The starting design is a nanobody modelled against a DUF7344 domain-containing protein from Haladaptatus. There are no affinity measurements behind this discussion: structures and outcomes alike are computed predictions.

Target: MARDTEDTLYDILLDPSLDDDVYRALASRRRRYAVYALMEWDRVSMDELADVLTGWLYASEYRMATPDDRNRLITELRHEHVHMLRKAGLAGYDSSGDGLVLPELAYPVARLLRWARRNEYPN

Starting nanobody: QVQLQESGGGLVQPGGSLRLSCAASGFTFSSYSMRWYRQAPGEEREFVAFINRNGFDTNYADSVKGRFTISRDNGKNTLYLQMNSLKPEDTAVYFCVAQFSPSDESWGQGTQVTVSS

Predicted complex (target, then binder):
């Protein structure tokens, strides 16, 4: 169903069912981009996520990513970002434990993410 | 084996409508997002529309927004594309795509849509 009415940020952020963990998780551009990747693909391995995010992050900064940049990102993802996303219900592991999936999202969370993606990364 | 079979293509006059279907089998259809792509002769494949597994999130190429509607019926394992106000520029082979991950995808055989002036 295409219910893509233009929501204002006020309407989205005033939803009382959004919890603090969601806001904390989304305070990082890297974590937002990780969620956008999970919204785009149903399963993403850690290596695939690092590749996608490296492309998206360095394109916006107009510089070439190095192998060290990618390795640092993988380390950050494993040790910080995935944990925060999981706590917020924005990521989960697949059954193998090697890949990330987008869990079923509560409607207010889905609205917030759709608005954020549209305004941060327009197609 | 993953199988995607498109149908519903054909010849139509400008301003006309077509509804494409894609029958899916060999995977749990309701667990995955689906896409339509198209390819005109001599051109690269072009994204047309996206729908996530529960239908809440849809997205369209700018060239088709407001004219095309993607939908799905998870009970019938079928993906749809309703195409209205068709233009000669919409002439292409249309592909149903299941992209399970950035590196793992399956494509249908395609169905030809021809909009003849």
């Amino acid at each position: 169903m295409a219910r893509d009415t233009e929501d204002t940020l006020y309407d989205i952020l005033l939803d009382p069912s959004l919890d603090d963990d969601v806001y904390r998780a989304l305070a990082s551009r890297r974590r937002r981009y990780a969620v956008y990747a999970l919204m785009e693909w149903d399963r993403v391995s850690m290596d695939e996520l690092a590749d996608v995010l490296t492309g998206w992050l360095y394109a916006s900064e107009y510089r070439m990513a190095t192998p060290d940049d990618r390795n640092r990102l993988i380390t950050e993802l494993r040790h910080e970002h995935v944990h925060m996303l999981r706590k917020a219900g924005l990521a989960g592991y697949d059954s193998s434990g090697d890949g990330l999936v987008l869990p079923e999202l509560a409607y207010p969370v889905a609205r917030l993410l759709r608005w954020a993606r549209r305004n941060e990364y327009p197609n | 084996q993953v199988q995607l079979q498109e149908s519903g293509g054909g010849l139509v006059q400008p301003g006309g409508s077509l509804r494409l279907s894609c029958a899916a089998s060999g995977f749990t259809f309701s667990s995955y997002s689906m896409r339509w792509y198209r390819q005109a002769p001599g051109e690269e494949r072009e994204f047309v529309a996206f729908i996530n597994r529960n239908g809440f999130d849809t997205n369209y190429a700018d060239s088709v927004k407001g004219r095309f509607t993607i939908s799905r019926d998870n009970g019938k394992n079928t993906l749809y594309l309703q195409m209205n106000s068709l233009k000669p520029e919409d002439t292409a082979v249309y592909f149903c795509v299941a992209q399970f991950s950035p590196s793992d995808e399956s494509w249908g055989q395609g169905t030809q849509v021809t909009v003849s002036s």

Numbering runs sequentially along each chain, with no antibody scheme applied. In CDR1, the binder's Tyr32 and Ser33 meet target Asp42, while its Arg35 makes a salt bridge with target Glu40. In CDR2, Arg53 pairs with target Asp42, Phe56 rests against target Tyr107 and Ala110, and Asp57 pairs with target Arg114 and Arg117. CDR3, from Gln99 to Asp104, covers the target's Trp41, Arg43, Val44 and Glu48.

Each candidate makes one substitution in the current lead, meaning the best design so far, and is compared with it.

## Candidate 1: Phe100 to Leu

The binder's Phe100, in CDR3, shares a backbone hydrogen bond with target Arg43. With Leu here, the design is predicted to perform worse than the current lead, and it has no reliable placement on the target. Leucine has the same backbone groups, so that bond does not explain the result. Perhaps the aromatic ring helps support the loop. Phe stays.

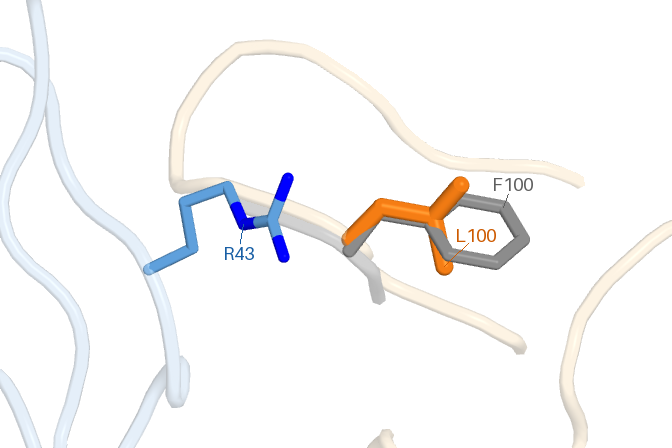
Phe100 to Leu near target Arg43, with the old side chain in gray, the new one in orange and target residues in blue. Only one of the repeated predictions is pictured each time, with dashes for its possible hydrogen bonds; only those that persist from model to model count as bonds in the text.

## Candidate 2: Asn59 to Arg

Asn59, in the binder's CDR2, only grazes target Asn123. The sequence containing Arg is predicted to bind more tightly. Arg59 forms a salt bridge with target Glu40, although it also comes near the positive charge of target Arg117. A longer polar side chain probably helps by reaching surface that Asn could not. This becomes the current lead.

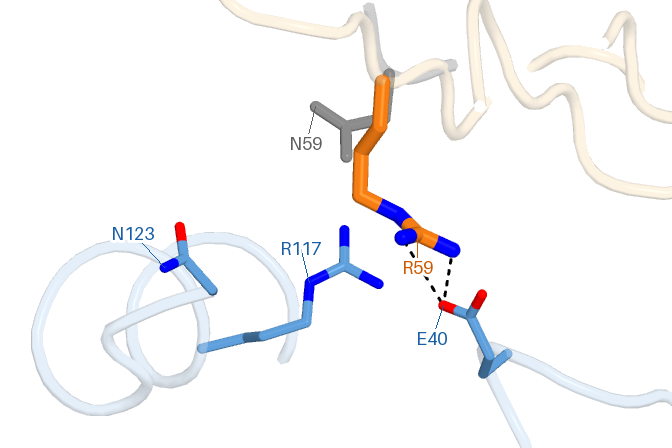
Asn59 to Arg, with target Glu40, Arg117 and Asn123.

## Candidate 3: Phe50 to Gln

In the current lead, CDR2 residue Phe50 lies against target Glu40. Substituting Gln seems to hurt predicted binding badly, leaving no dependable model of the complex. A flat ring may give Glu40 and the neighbouring binder side chains a firm surface that flexible Gln cannot supply. Phe is kept.

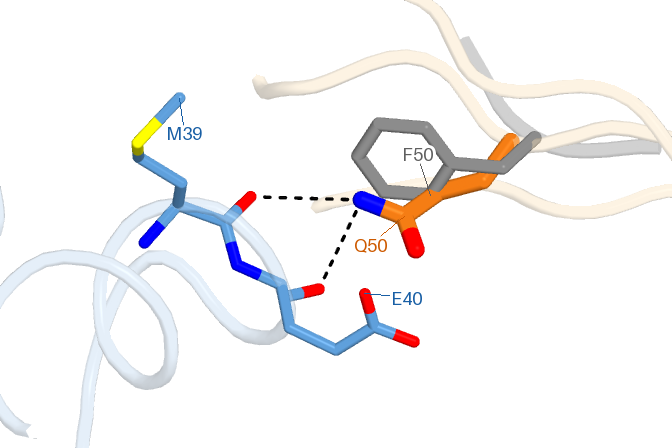
Phe50 to Gln, with target Met39 and Glu40.

## Candidate 4: Asp57 to Tyr

The binder's Asp57, in CDR2, sits against target Arg114 and forms salt bridges with both it and Arg117. The Tyr form is predicted to perform far worse than the current lead, and how it would dock is uncertain. It removes a negative charge from beside the arginines and adds considerable bulk, and either could be responsible. Asp remains.

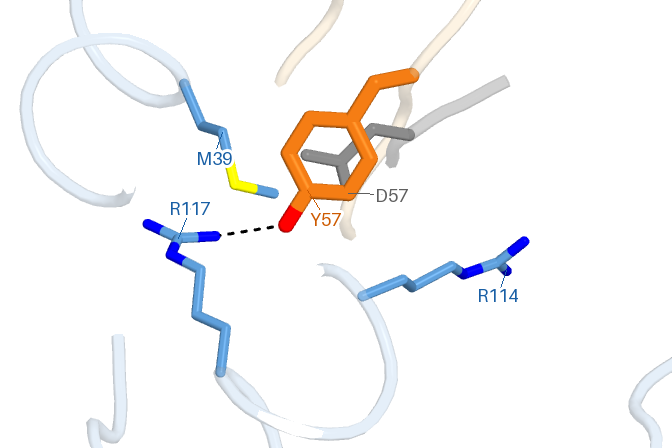
Asp57 to Tyr, with target Met39, Arg114 and Arg117.

## Candidate 5: Arg59 to Gln

The binder's Arg59 pairs with target Glu40 while sitting close to target Arg117. With Gln, predicted binding is about as tight as before. Gln59 makes only glancing contact with target Glu40, Arg117 and Asn123, so the salt bridge is evidently dispensable. Losing that attraction may be offset by relief from the repulsion with Arg117. The current lead keeps Arg.

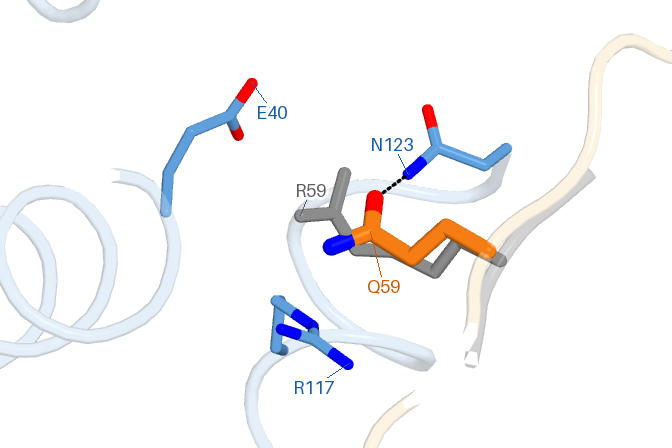
Arg59 to Gln, with target Glu40, Arg117 and Asn123.

## Candidate 6: Ser101 to Trp

Ser101, in the binder's CDR3, hydrogen bonds to target Glu48. Trp here seems very damaging to predicted binding, and no trustworthy arrangement of the complex emerges. The large indole probably does not fit where the loop runs close to the target, though loss of the serine hydroxyl could contribute. Ser is retained.

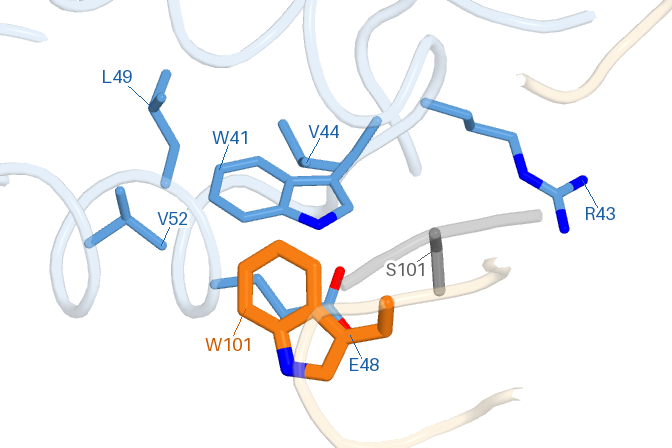
Ser101 to Trp, with target Trp41, Arg43, Val44, Glu48, Leu49 and Val52.

## Candidate 7: Phe50 to His

This substitution again replaces the binder ring that lies against target Glu40. The His form is predicted to perform on a par with the current lead.

His50 preserves the Glu40 contact and adds a hydrogen bond to the backbone of target Met39. Elsewhere, the binder's Tyr32 gains contact with target Arg43 and its Arg53 engages target Asp42 more fully, but Phe56 stops leaning on target Tyr107 and Arg114, and Gln99 leaves target Trp41. These shifts may cancel. Taken with Gln, the result suggests that ring shape matters more here than hydrophobicity. Phe stays.

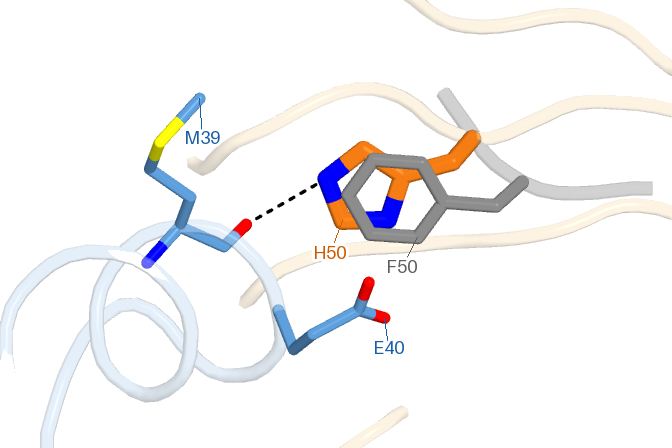
Phe50 to His, with target Met39 and Glu40.

## Candidate 8: Pro102 to Glu

The binder's Pro102, in CDR3, nestles against target Trp41, Val44 and Glu48. The sequence containing Glu is predicted to bind more loosely. Glu102 still touches Trp41 and Glu48 and reaches target Val52 in place of Val44, but it brings a negative charge close to Glu48. That repulsion, on an otherwise largely nonpolar patch, probably outweighs the contacts that the binder's Tyr32, Arg53 and Ser101 gain with target Asp42 and Arg43. Pro is kept.

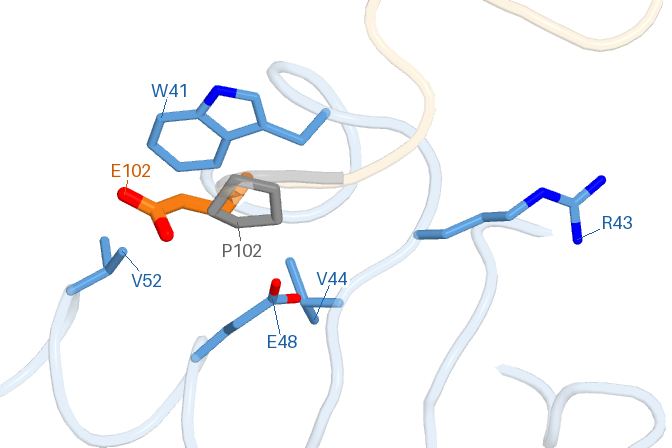
Pro102 to Glu, with target Trp41, Arg43, Val44, Glu48 and Val52.

## Candidate 9: Arg59 to Asp

Here the binder's Arg59, the partner of target Glu40, has its charge reversed. Asp seems to hurt predicted binding severely, and the nanobody's position becomes uncertain. Since neutral Gln is tolerated, losing the salt bridge is unlikely to be the whole story. More plausibly, a short acidic side chain is repelled by Glu40. Arg remains.

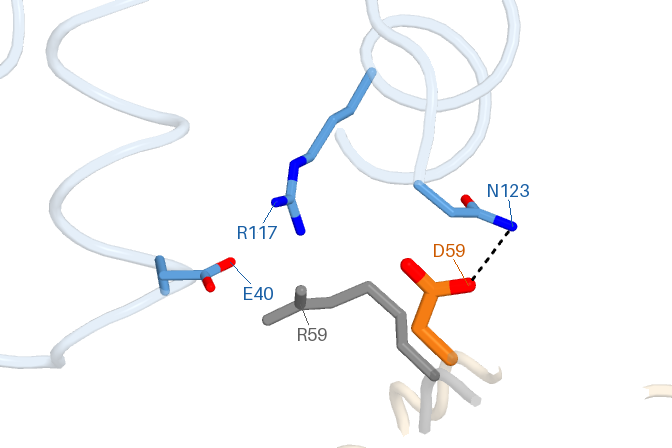
Arg59 to Asp, with target Glu40, Arg117 and Asn123.

## Candidate 10: Asp57 to Asn

Asn has nearly the shape of the binder's Asp57, which bridges target Arg114 and Arg117, but carries no charge. This form is predicted to perform far worse than the current lead, with no reliable binding geometry. Bulk can hardly be blamed this time, which points to the negative charge as the important feature. Asp stays.

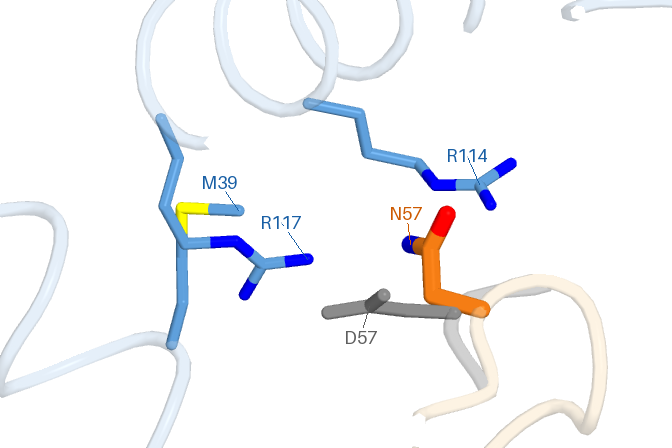
Asp57 to Asn, with the variant laid onto the earlier design's pose beside target Met39, Arg114 and Arg117.

## Candidate 11: Pro102 to Gly

Gly removes the binder's proline ring from against target Trp41, Val44 and Glu48. The resulting sequence is predicted to bind much more loosely, and its placement cannot be trusted. With no side chain, Gly probably leaves the patch uncovered, and it may also make CDR3 too flexible. The current lead keeps Pro.

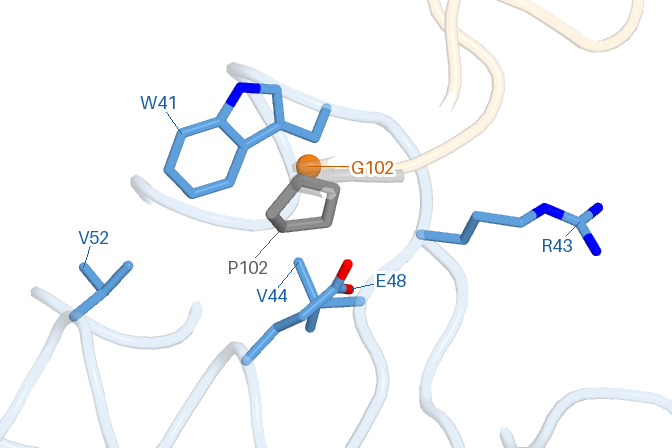
Pro102 to Gly, with target Trp41, Arg43, Val44, Glu48 and Val52.

## Candidate 12: Asp57 to Gln

Gln puts a longer, neutral amide where the binder's Asp57 pairs with target Arg114 and Arg117. It seems to cost a great deal of predicted binding, and no convincing complex results. Extra reach and hydrogen bonding ability apparently cannot replace a carboxylate next to these arginines. Asp is retained.

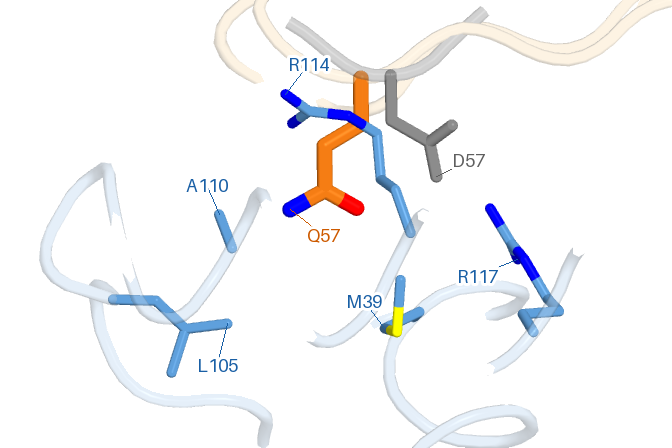
Asp57 to Gln, with target Met39, Leu105, Ala110, Arg114 and Arg117.

## Candidate 13: Pro102 to Tyr

Tyr places an aromatic side chain where the binder's Pro102 touches target Trp41, Val44 and Glu48. This form is predicted to perform better than the current lead.

Tyr102 lies against target Trp41, Glu48 and Val52, and makes a backbone hydrogen bond with target Arg43. Next door, the binder's Ser101 gives up its hydrogen bond to Glu48 and settles against Arg43. Glu reached the same patch, so the likely advantage is covering it with a broad, uncharged ring. Unlike proline, Tyr also has a backbone NH available for bonding. The new current lead carries Arg59 and Tyr102.

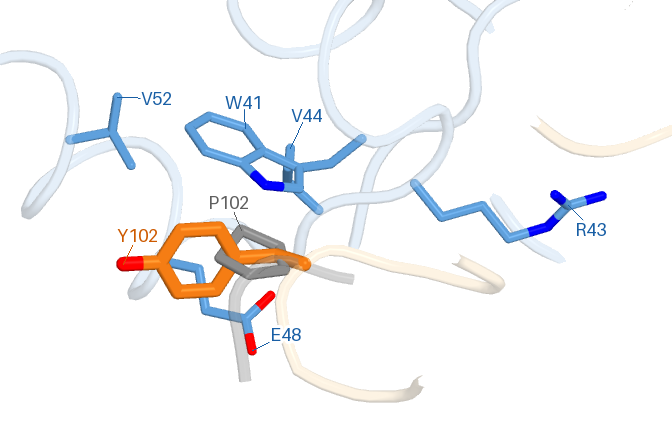
Pro102 to Tyr, with target Trp41, Arg43, Val44, Glu48 and Val52.

## Candidate 14: Phe56 to Trp

The binder's Phe56, in CDR2, rests on target Tyr107, Ala110, Arg111 and Arg114, and its backbone hydrogen bonds to Arg114. With Trp, predicted binding is essentially unchanged. Trp56 keeps Ala110, Arg114 and the hydrogen bond, but trades Tyr107 and Arg111 for target Met39 and Leu105. The binder's Asp57 also loses its close fit against Arg114. The bigger ring seems to exchange one surface for another without net gain, so Phe stays.

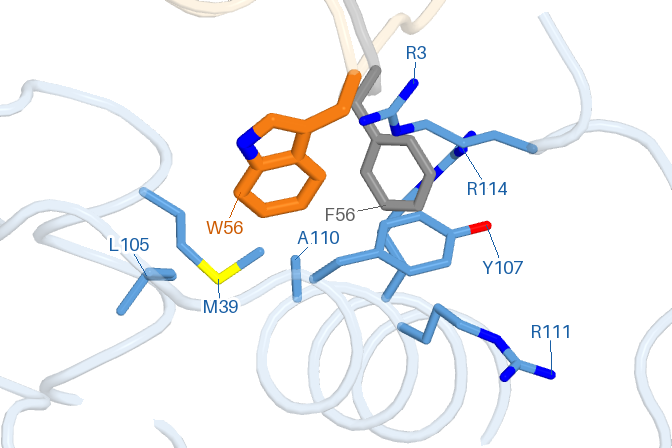
Phe56 to Trp, with target Arg3, Met39, Leu105, Tyr107, Ala110, Arg111 and Arg114.

## Candidate 15: Asp57 to Asn

This substitution returns, now with Tyr102 present. In the current lead, the binder's Asp57 lies against target Arg114 and forms a salt bridge with Arg117. Asn again seems to hurt predicted binding greatly, leaving the docking unresolved. The improved CDR3 apparently cannot make up for the missing charge, and Asp is kept.

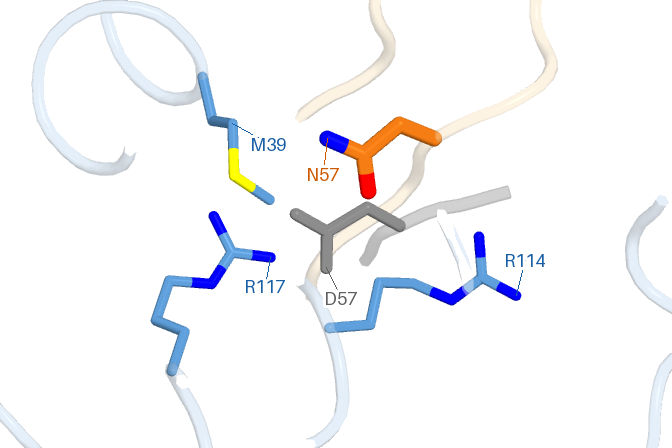
Asp57 to Asn, with target Met39, Arg114 and Arg117.

## Candidate 16: Arg59 to Asn

This restores the binder's original residue at a position where Arg now pairs with target Glu40 and touches target Asn123. The Asn form is predicted to perform worse than the current lead. Asn59 merely brushes target Arg117. Since the longer Gln matched Arg in an earlier lead, reach may matter as much as positive charge. Arg remains.

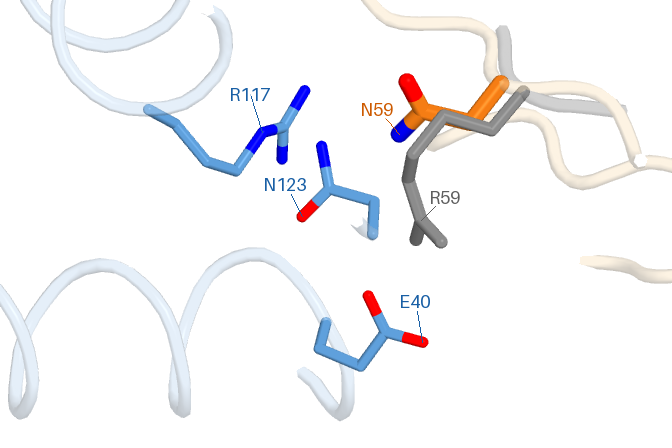
Arg59 to Asn, with target Glu40, Arg117 and Asn123.

## Candidate 17: Phe100 to Tyr

In the current lead, the binder's Phe100 makes only light contact with target Trp41 and Arg43. The sequence containing Tyr is predicted to bind more tightly.

Tyr100 rests against Arg43 and hydrogen bonds to it through the backbone. The binder's Ser31 also gains a backbone hydrogen bond to Arg43, and its Arg53 presses against target Asp42, at the price of nearing Arg43's positive charge. Backbone hydrogen bonds are lost between binder Ser33 and target Asp42, and between binder Arg53 and target Pro103. The gain probably comes from a better fit around Arg43, though the contacts show no specific role for the added hydroxyl. Tyr100 is carried forward.

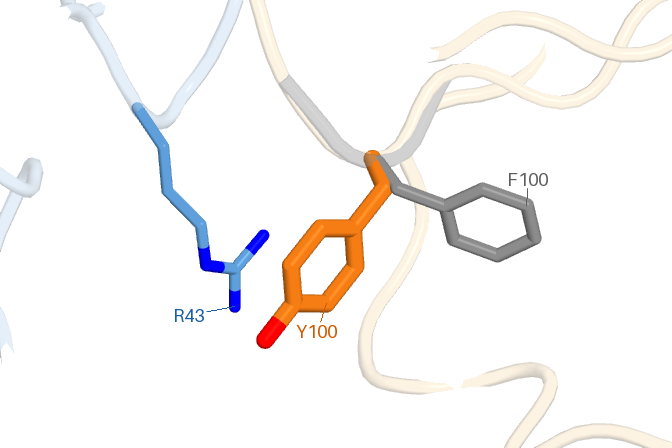
Phe100 to Tyr, with target Arg43.

## The final design and what the target wants

The best design combines Asn59 to Arg, Pro102 to Tyr and Phe100 to Tyr. It is predicted to bind far better than the starting nanobody, with a confidently modelled interface.

Final nanobody: QVQLQESGGGLVQPGGSLRLSCAASGFTFSSYSMRWYRQAPGEEREFVAFINRNGFDTRYADSVKGRFTISRDNGKNTLYLQMNSLKPEDTAVYFCVAQYSYSDESWGQGTQVTVSS

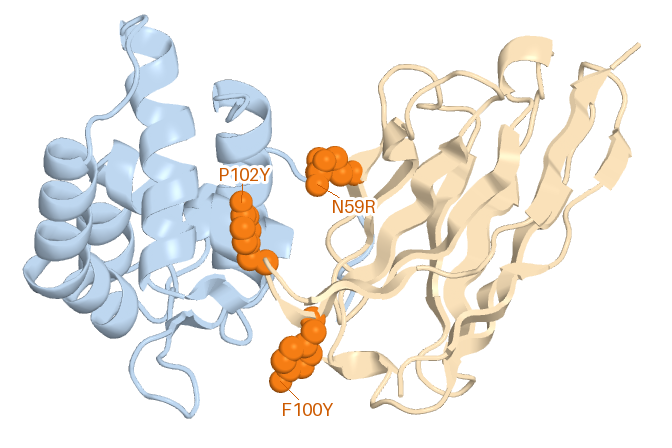
The final complex, with the target in pale blue, the binder in pale orange and the side chains that differ from the start as orange spheres.

The predictions favor a binder that matches the target's charges and covers its exposed nonpolar surface. Binder position 57 wants Asp beside target Arg114 and Arg117. Position 59 favors a long polar side chain near target Glu40, with Arg and Gln comparable. The binder's Arg35 and Arg53 pair with target Glu40 and Asp42 in both the starting and final designs, although neither was varied.

In CDR3, the predictions favor Tyr at 100 against target Arg43, and Tyr at 102 over target Trp41, Glu48 and Val52, with small Ser rather than Trp between them. Rings also suit position 50 (Phe or His) and position 56 (Phe or Trp). The things to avoid are a neutral residue at 57, acids at 59 or 102 where target glutamates are close, Gly at 102, the shorter Asn at 59, and trading the rings at 50 and 100 for Gln and Leu respectively.